# Mutating a helical minibinder against a Hint domain

The site on this Hedgehog/Intein (Hint) domain-containing protein from Paracoccaceae posed a mixed chemical problem. Greasy side chains, carboxylates and exposed backbone lay close together, and a binder had to cover the nonpolar surface without leaving the polar groups short of partners. Structures and effects on binding all came from computational prediction, and none was measured.

Target sequence: MSQKTTGLEQTETEGTQVSLWGIVAGTEIMTLSGALPVEFLDAGDRVVTRDRGAVTLKRVFSQPVTSPLVKVACGALGHDRPDRPLFLLPRQKLLIRDWRARALYGAAQALVPVSKLIDGQYVTLTPARSLRLVTLEFDSAHVLYAGGVELEAPARVRA

Starting binder, 79 residues: NLDLEKMSRKEIEKAFDKMMNLLKQLIKESKGELKKELTKRYKELKKAFIEFYNSEKKRKEFIKEFRKAKKLADKVLSQ

Here is the predicted structure of the unmutated complex.
Amino acid sequence: MSQKTTGLEQTETEGTQVSLWGIVAGTEIMTLSGALPVEFLDAGDRVVTRDRGAVTLKRVFSQPVTSPLVKVACGALGHDRPDRPLFLLPRQKLLIRDWRARALYGAAQALVPVSKLIDGQYVTLTPARSLRLVTLEFDSAHVLYAGGVELEAPARVRA
Amino acid sequence: NLDLEKMSRKEIEKAFDKMMNLLKQLIKESKGELKKELTKRYKELKKAFIEFYNSEKKRKEFIKEFRKAKKLADKVLSQ
Repeated sequence: MSQKTTGLEQTETEGTQVSLWGIVAGTEIMTLSGALPVEFLDAGDRVVTRDRGAVTLKRVFSQPVTSPLVKVACGALGHDRPDRPLFLLPRQKLLIRDWRARALYGAAQALVPVSKLIDGQYVTLTPARSLRLVTLEFDSAHVLYAGGVELEAPARVRA
Repeated sequence: NLDLEKMSRKEIEKAFDKMMNLLKQLIKESKGELKKELTKRYKELKKAFIEFYNSEKKRKEFIKEFRKAKKLADKVLSQ
């Protein structure tokens, strides 16, 4: 690909390639004001995190993507989590704080890609489909809540 | 619209999404006092939606704010 073609479509690339992270529209995220589907978040909203309490959302945007998703059935992660089915990008990391973290990673907790939790019954891969992906930007990485499940929001995400 | 009181939660979520996207566009295209008014309707409607989303008994308060936002948006679009 030529630099001119990249330049014609470039807006603010500066030679950086950014892996797209995001949350599928319809996914509920816990905020200080209560649960809210991720697509309704705005910059300035106070999002509840495990690691820092409530943090201010710096930027939010969305785009259409085509991707397979991992479905996490209601209750699949124990203790009634999630409280409804979640659909996540396969690389979405979840904070796992039970026996799985110690057994698999030798640690009291671990950030585990949801694809590593696929079991064919309660955590399953679904075919690629068109979806609306919502990207949240914070000043640092945080752990957010979706249906009680703890999801990593990585630092410095760009779309 | 009178049907807001009879709409399902899913239908209300769709109506809310459409209104919020419309308000965002109108805010972007507006200036001055109109921009302030549109921004206020946006913020109040979002607040009311969150309360309703988390408690069904807030439905009437949401509908009230939705109608205020719709009235302003319709006025702007008719110009």

On the binder's first helix, Phe16 and Asp17 lay against target Phe40, while Asp17 paired with target Arg132 and Lys24 with target Asp42. On the second helix, Tyr42 and Lys46 faced the target's acidic patch at Asp42 and Asp45. Further along, binder Phe49, Ile50, Tyr53 and Asn54 covered the target's Ser33–Pro37 stretch, with Phe49 also reaching Phe40. Each mutant was compared with the parent sequence, meaning the best design up to that point.

## Asp17→Glu and Phe49→His

This pair of mutations was predicted to destabilize the complex. The binder adopted a different pose, in which Glu17 lacked the old contacts with target Phe40 and Arg132, and His49 no longer reached target Leu36 or Phe40. A polar imidazole may have been a poor replacement for a phenyl ring between those greasy residues.

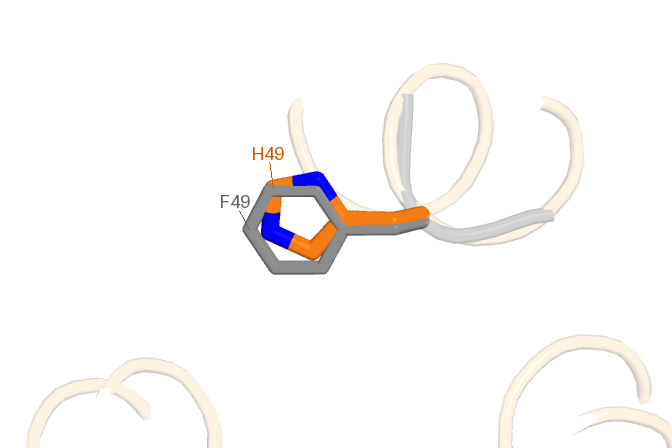
Phe49→His, with the old binder laid onto the new pose and no target residue near enough to draw; close-ups show old side chains in gray, new ones in orange and target residues in blue. In every panel, a dashed line is a polar contact in that particular model; the text follows the consensus of the predictions, so the two can differ.

## Tyr53→Met and Asn54→Gln

Predicted affinity decreased sharply, and the mutant could not be placed reliably. Tyr53 had hydrogen-bonded to target Glu28 and rested against Ala35 and Pro37, while Asn54 had bonded to the target's Ala35 backbone. Methionine offered neither ring nor hydroxyl, and glutamine may have overshot the backbone partner.

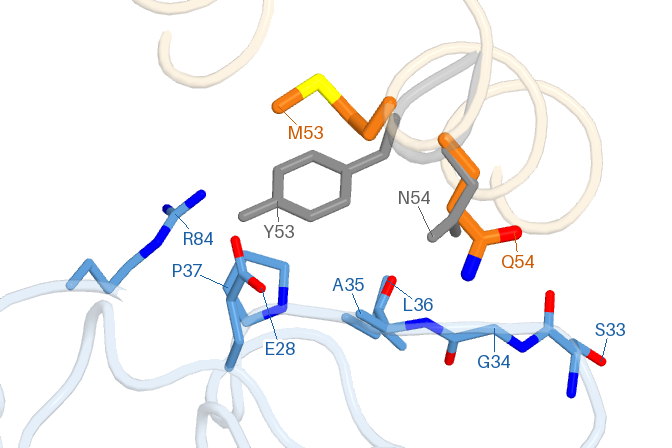
Tyr53→Met and Asn54→Gln laid onto the parent's pose, near target Glu28, Ser33–Pro37 and Arg84.

## Lys24→Tyr and Ile50→Gln

With these mutations the modelled interaction got much weaker, and no dependable pose emerged. Tyrosine removed the charge that had paired with target Asp42, and glutamine put an amide where isoleucine had covered target Ser33 and Leu36. Either loss could have been responsible.

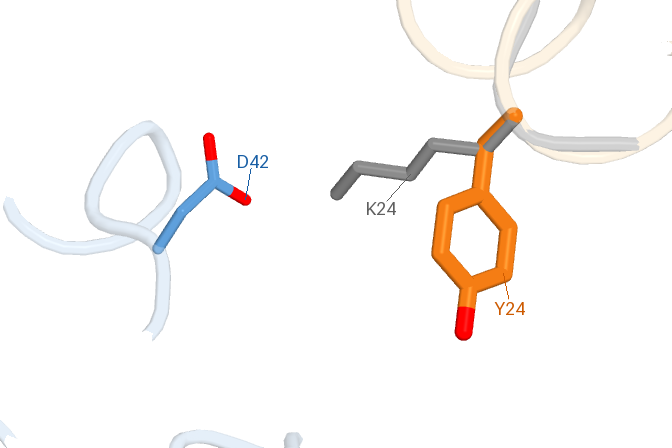
Lys24→Tyr laid onto the parent's pose, beside target Asp42.

## Lys14→Glu, Asp17→Glu, Lys35→Arg and Asn54→His

This mutant came out about level in the prediction. Binder positions 14 and 35 stayed clear of the target. Glu17 retained its contacts with target Phe40 and Arg132, and His54 took over asparagine's contact with target Gly34 and its bond to the Ala35 backbone. Binder Glu13 gained contact with target Phe40, while binder Phe49 and Tyr53 lost some packing. The replacements seemed to do the old jobs, but the parent was kept.

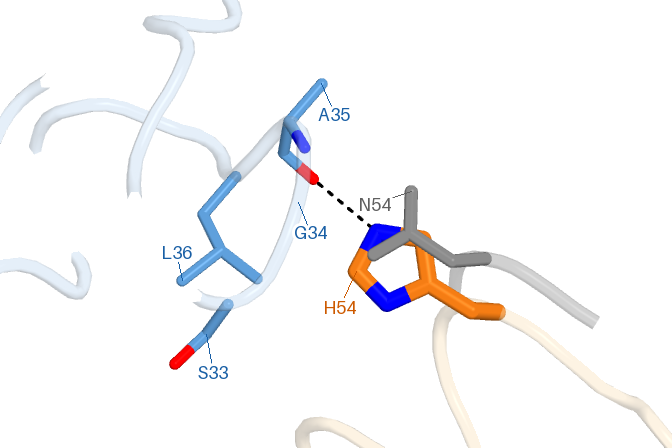
Asn54→His beside target Ser33, Gly34, Ala35 and Leu36.

## Phe49→Met and Ile50→Asp

The pair was predicted to destabilize the complex severely, leaving its arrangement uncertain. Both original side chains had touched target Leu36. Methionine remained nonpolar, but aspartate brought a carboxylate that would be costly to shield from water against a leucine, making it the likelier culprit.

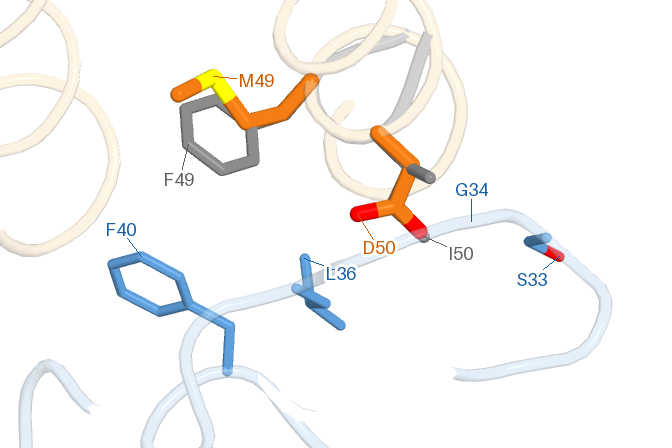
Ile50→Asp and Phe49→Met laid onto the parent's pose, near target Ser33, Gly34, Leu36 and Phe40.

## Phe16→Lys and Asp17→Glu

Here predicted affinity decreased. Neither new residue touched target Phe40, although Glu17 still paired with target Arg132. Binder Tyr53 picked up Phe40 but lost target Ala35, and binder Phe49 and Ile50 each gave up some packing. Since Glu17 had appeared in an earlier neutral mutant, the exchange of an aromatic ring for a charged chain at 16 was the more probable cause.

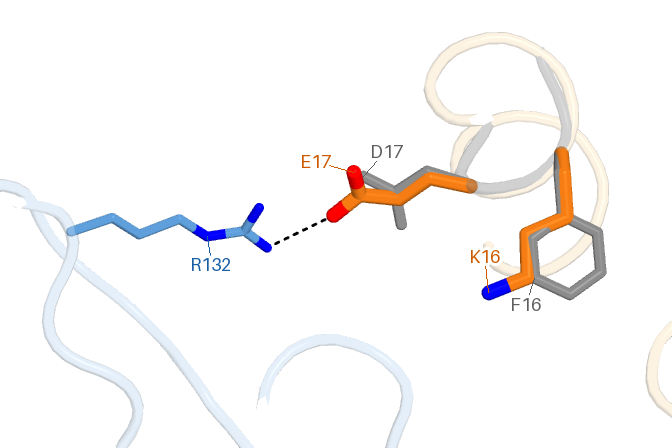
Asp17→Glu and Phe16→Lys with target Arg132, the old binder laid onto the new pose.

## Phe16→Tyr, Asp17→Tyr, Tyr42→Lys and Lys46→Met

The mutant came out far behind in the prediction, without a trustworthy pose. Binder Lys46 had formed salt bridges with target Asp42 and Asp45 and a hydrogen bond to the Phe40 backbone, none of which methionine could supply. The acid that paired with target Arg132 and the tyrosine that bonded to target Asp42 were also gone, so no single mutation could be blamed.

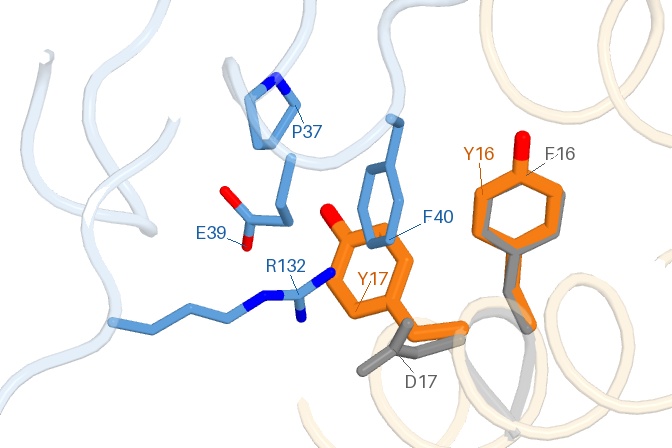
Asp17→Tyr and Phe16→Tyr laid onto the parent's pose, near target Pro37, Glu39, Phe40 and Arg132.

## Asp17→Glu and Met20→Lys

These mutations were predicted to stabilize the complex. Met20 had made no lasting contact, whereas Lys20 hydrogen-bonded to the backbone of target Glu39. Glu17 preserved the contacts with target Phe40 and Arg132, and binder Tyr53 gained target Leu36. An amine suited the exposed carbonyl and acidic surroundings, which suggested that Lys20 contributed, though it was not tested alone. This mutant became the parent sequence.

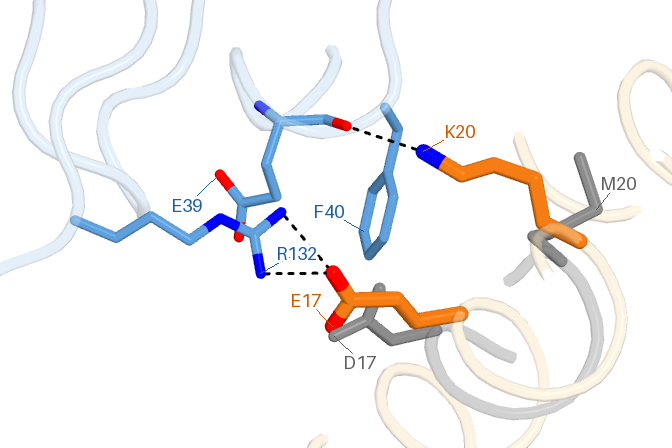
Asp17→Glu and Met20→Lys near target Glu39, Phe40 and Arg132.

## Asp3→Asn and Asn54→His

The modelled interaction got stronger. In this parent, Asn54 had only bonded to the target's Ala35 backbone; His54 kept that bond and also lay against target Gly34. Binder Lys20 gained a salt bridge to target Asp42, while Tyr53 lost target Ala35, and binder position 3 remained away from the interface. A flat ring that also hydrogen-bonds plausibly suited the bare glycine surface, although His54 had brought no net gain in its earlier combination. Both mutations were carried forward.

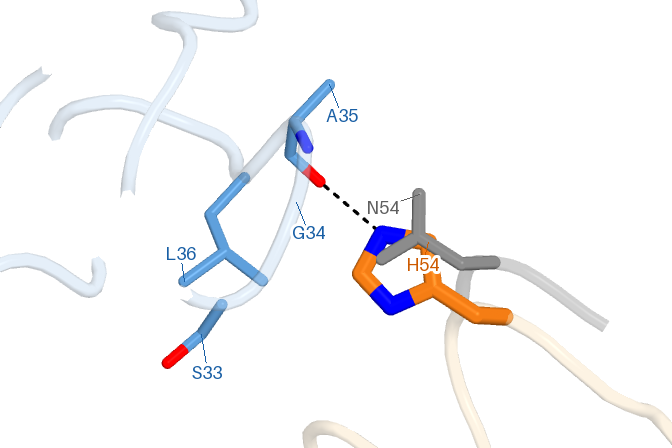
Asn54→His alongside target Ser33, Gly34, Ala35 and Leu36.

## Lys46→Arg and Ile50→Trp

Predicted affinity decreased steeply, and the binder found no reliable placement. Arginine kept the positive charge facing target Asp42 and Asp45 but changed its shape, while tryptophan added considerable bulk over target Ser33 and Leu36. Crowding was a reasonable, unconfirmed explanation.

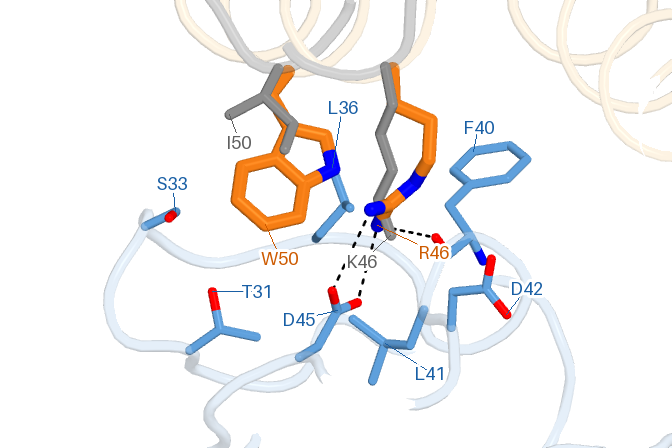
Lys46→Arg and Ile50→Trp laid onto the parent's pose, near target Thr31, Ser33, Leu36, Phe40, Leu41, Asp42 and Asp45.

## Arg9→Lys and Leu45→Ala

This mutant came out ahead in the prediction. Neither binder position had steady contact with the target, before or after. Elsewhere, binder Glu17 gained contact with target Glu39, and Lys20 lost its salt bridge to target Asp42. The contacts did not explain the gain, but the mutant became the parent sequence.

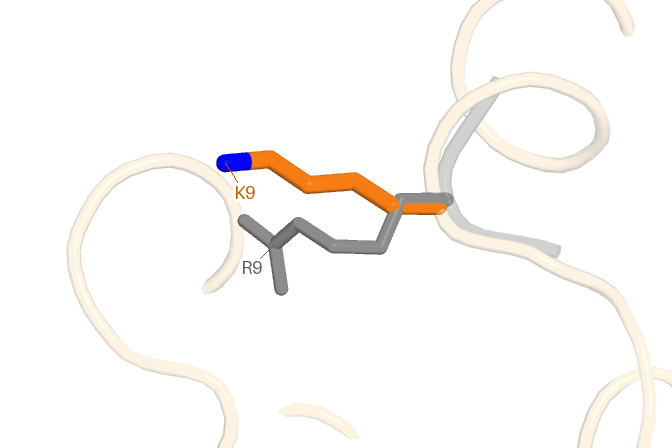
Arg9→Lys, with no target residue near enough to draw.

## Phe49→Tyr and His54→Phe

The modelled interaction got far weaker. Tyr49 still touched target Phe40, and Phe54 lay against target Gly34 and Leu36, but the phenyl ring could not keep histidine's hydrogen bond to the Ala35 backbone. Binder Glu13 also came close to the like-charged target Glu39, which binder Glu17 no longer packed against. The lost bond and the repulsion may both have mattered, as may the new hydroxyl at 49.

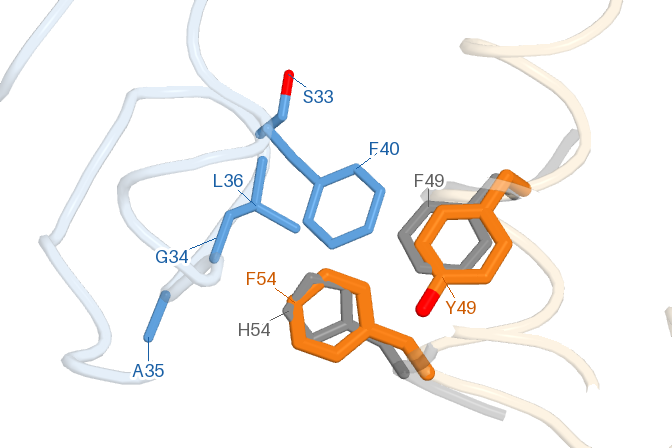
His54→Phe and Phe49→Tyr near target Ser33–Leu36 and Phe40.

## Phe16→Leu and Phe49→Tyr

Together these were predicted to destabilize the complex strongly. Both new side chains still met target Phe40, and only binder Glu17's packing against target Glu39 was lost, so the contacts explained little. Tyr49 was shared with the previous mutant, hinting that a hydroxyl was unwelcome there, although the smaller Leu16 could also have covered Phe40 less well.

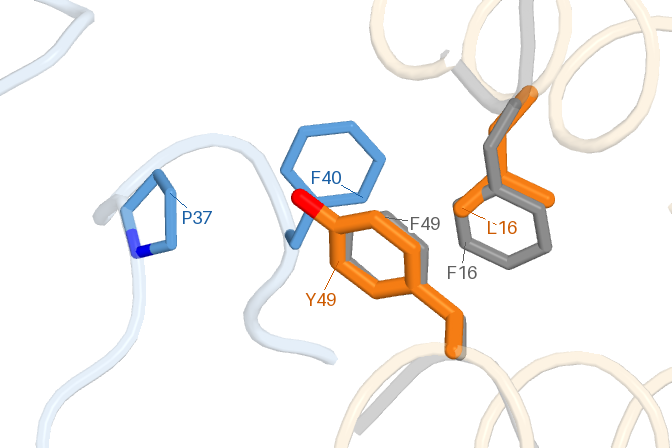
Phe49→Tyr and Phe16→Leu near target Pro37 and Phe40.

## Lys14→Ala and Lys71→Ala

Predicted affinity was essentially unchanged. These lysines, on the binder's first and third helices, made no steady target contact, and neither did the alanines. Positive charge away from the site apparently mattered little. The parent was retained.

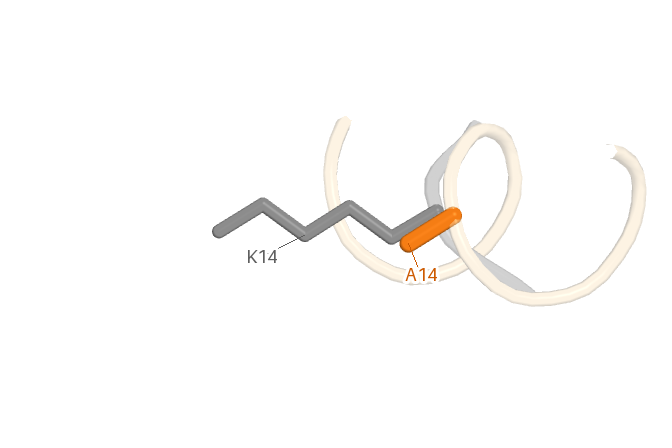
Lys14→Ala, with no target residue within drawing range.

## Lys20→Met and His54→Lys

The mutant came out behind in the prediction. Met20 touched target Phe40 but gave up the hydrogen bond to the Glu39 backbone. Lys54 bonded to the backbone of target Ser33 in place of Ala35 and no longer covered Gly34. The new contacts seemed not to repay the old ones, though the cost could not be divided between the positions.

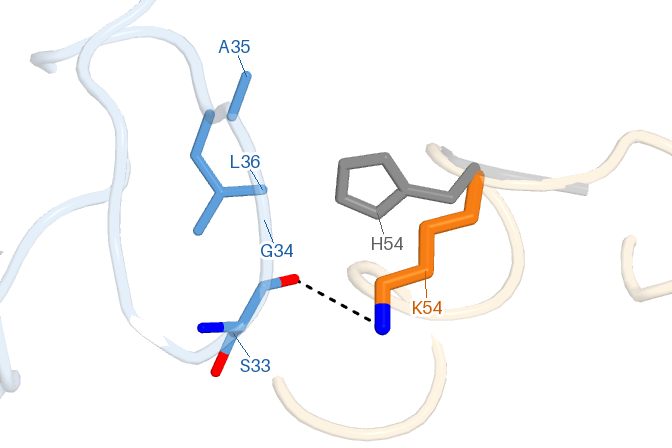
His54→Lys beside target Ser33, Gly34, Ala35 and Leu36.

## Lys24→Arg and Tyr42→Asn

With this pair, predicted affinity decreased. Arg24 preserved the salt bridge to target Asp42, and binder Lys20 regained its own. However, binder Asn42 lost the hydrogen bond and packing that tyrosine had provided at that same aspartate. The shorter side chain probably could not reach, and ion pairing did not appear to compensate.

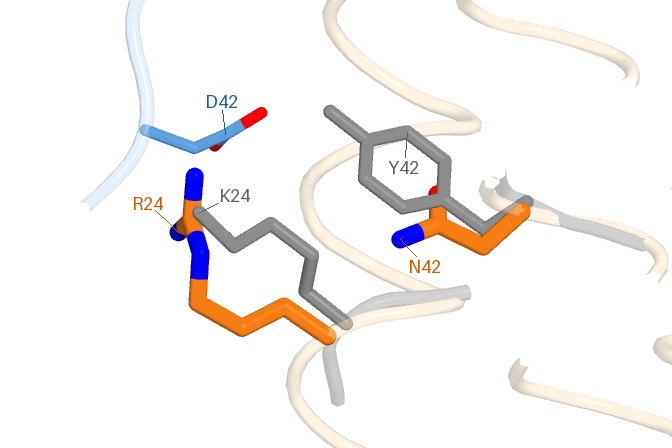
Lys24→Arg and Tyr42→Asn around target Asp42.

## Glu13→Ala, Glu17→Met, Glu33→Asp and Phe49→Met

These mutations were predicted to stabilize the complex. Binder Glu13 had only grazed target Phe40, whereas Ala13 settled against it. Met17 gave up the salt bridge to target Arg132 but still covered target Glu39 and Phe40, now without a nearby like charge. Met49 kept the Phe40 contact, and binder Asp33 stayed off the interface.

Binder Lys20 added hydrogen bonds to the target's Phe40 and Leu41 backbone and a salt bridge to Asp42, while binder Tyr53 lost target Leu36. Removing carboxylates from beside an acidic, aromatic patch was a plausible source of the gain, although no mutation was isolated. All four were kept.

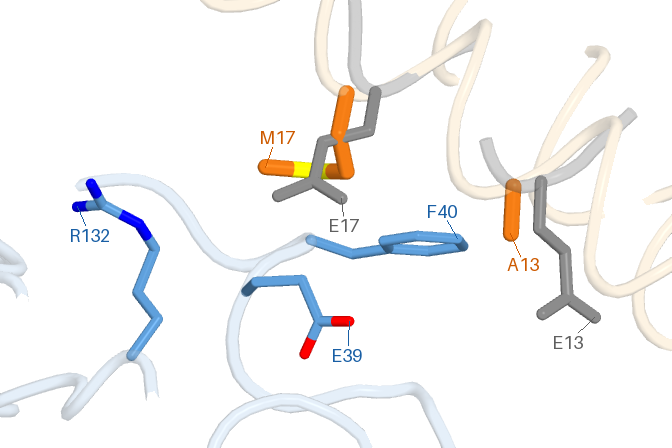
Glu17→Met and Glu13→Ala near target Glu39, Phe40 and Arg132.

## The resulting binder

That last mutant was the best overall, far ahead of the start in the prediction and with a confidently modelled interface. Relative to the start, it carried Asp3→Asn, Arg9→Lys, Glu13→Ala, Asp17→Met, Met20→Lys, Glu33→Asp, Leu45→Ala, Phe49→Met and Asn54→His.

Final sequence: NLNLEKMSKKEIAKAFMKMKNLLKQLIKESKGDLKKELTKRYKEAKKAMIEFYHSEKKRKEFIKEFRKAKKLADKVLSQ

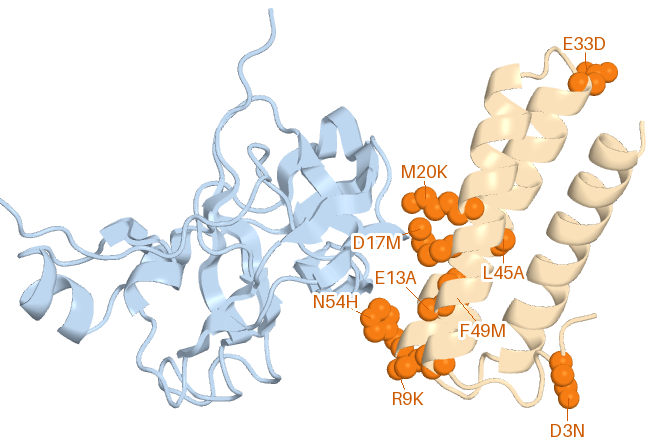
The final complex, with the target pale blue, the binder pale orange and side chains that differ from the start shown as orange spheres.

## What this target wanted from a binder

The predictions favored a largely nonpolar collar around target Phe40, formed by binder Ala13, Phe16, Met17, Met49 and the ring of Tyr53. Phenylalanine also served at 49. Mutants with histidine or tyrosine there, or with any of the replacements tried for Phe16, fell behind. The salt bridge to target Arg132 was dispensable.

At the acidic patch, they favored lysines at binder positions 20, 24 and 46 to meet target Asp42, with Lys46 also reaching Asp45 and both Lys20 and Lys46 bonding to backbone. Binder Tyr42 supplied a long, neutral hydrogen-bond donor to the same patch.

At the other end, they favored a medium-sized hydrophobe, binder Ile50, over target Ser33 and Leu36, and binder Tyr53 to bond with target Glu28 and cover Pro37. Binder position 54 did best with histidine, which could cover target Gly34 while bonding to the Ala35 backbone.

The predictions argued against polar or bulky residues at binder position 50, loss of the hydrogen-bonding groups at 42, 46, 53 and 54, and carboxylates crowded near target Glu39. Because every mutant combined several mutations, these preferences remained inferences.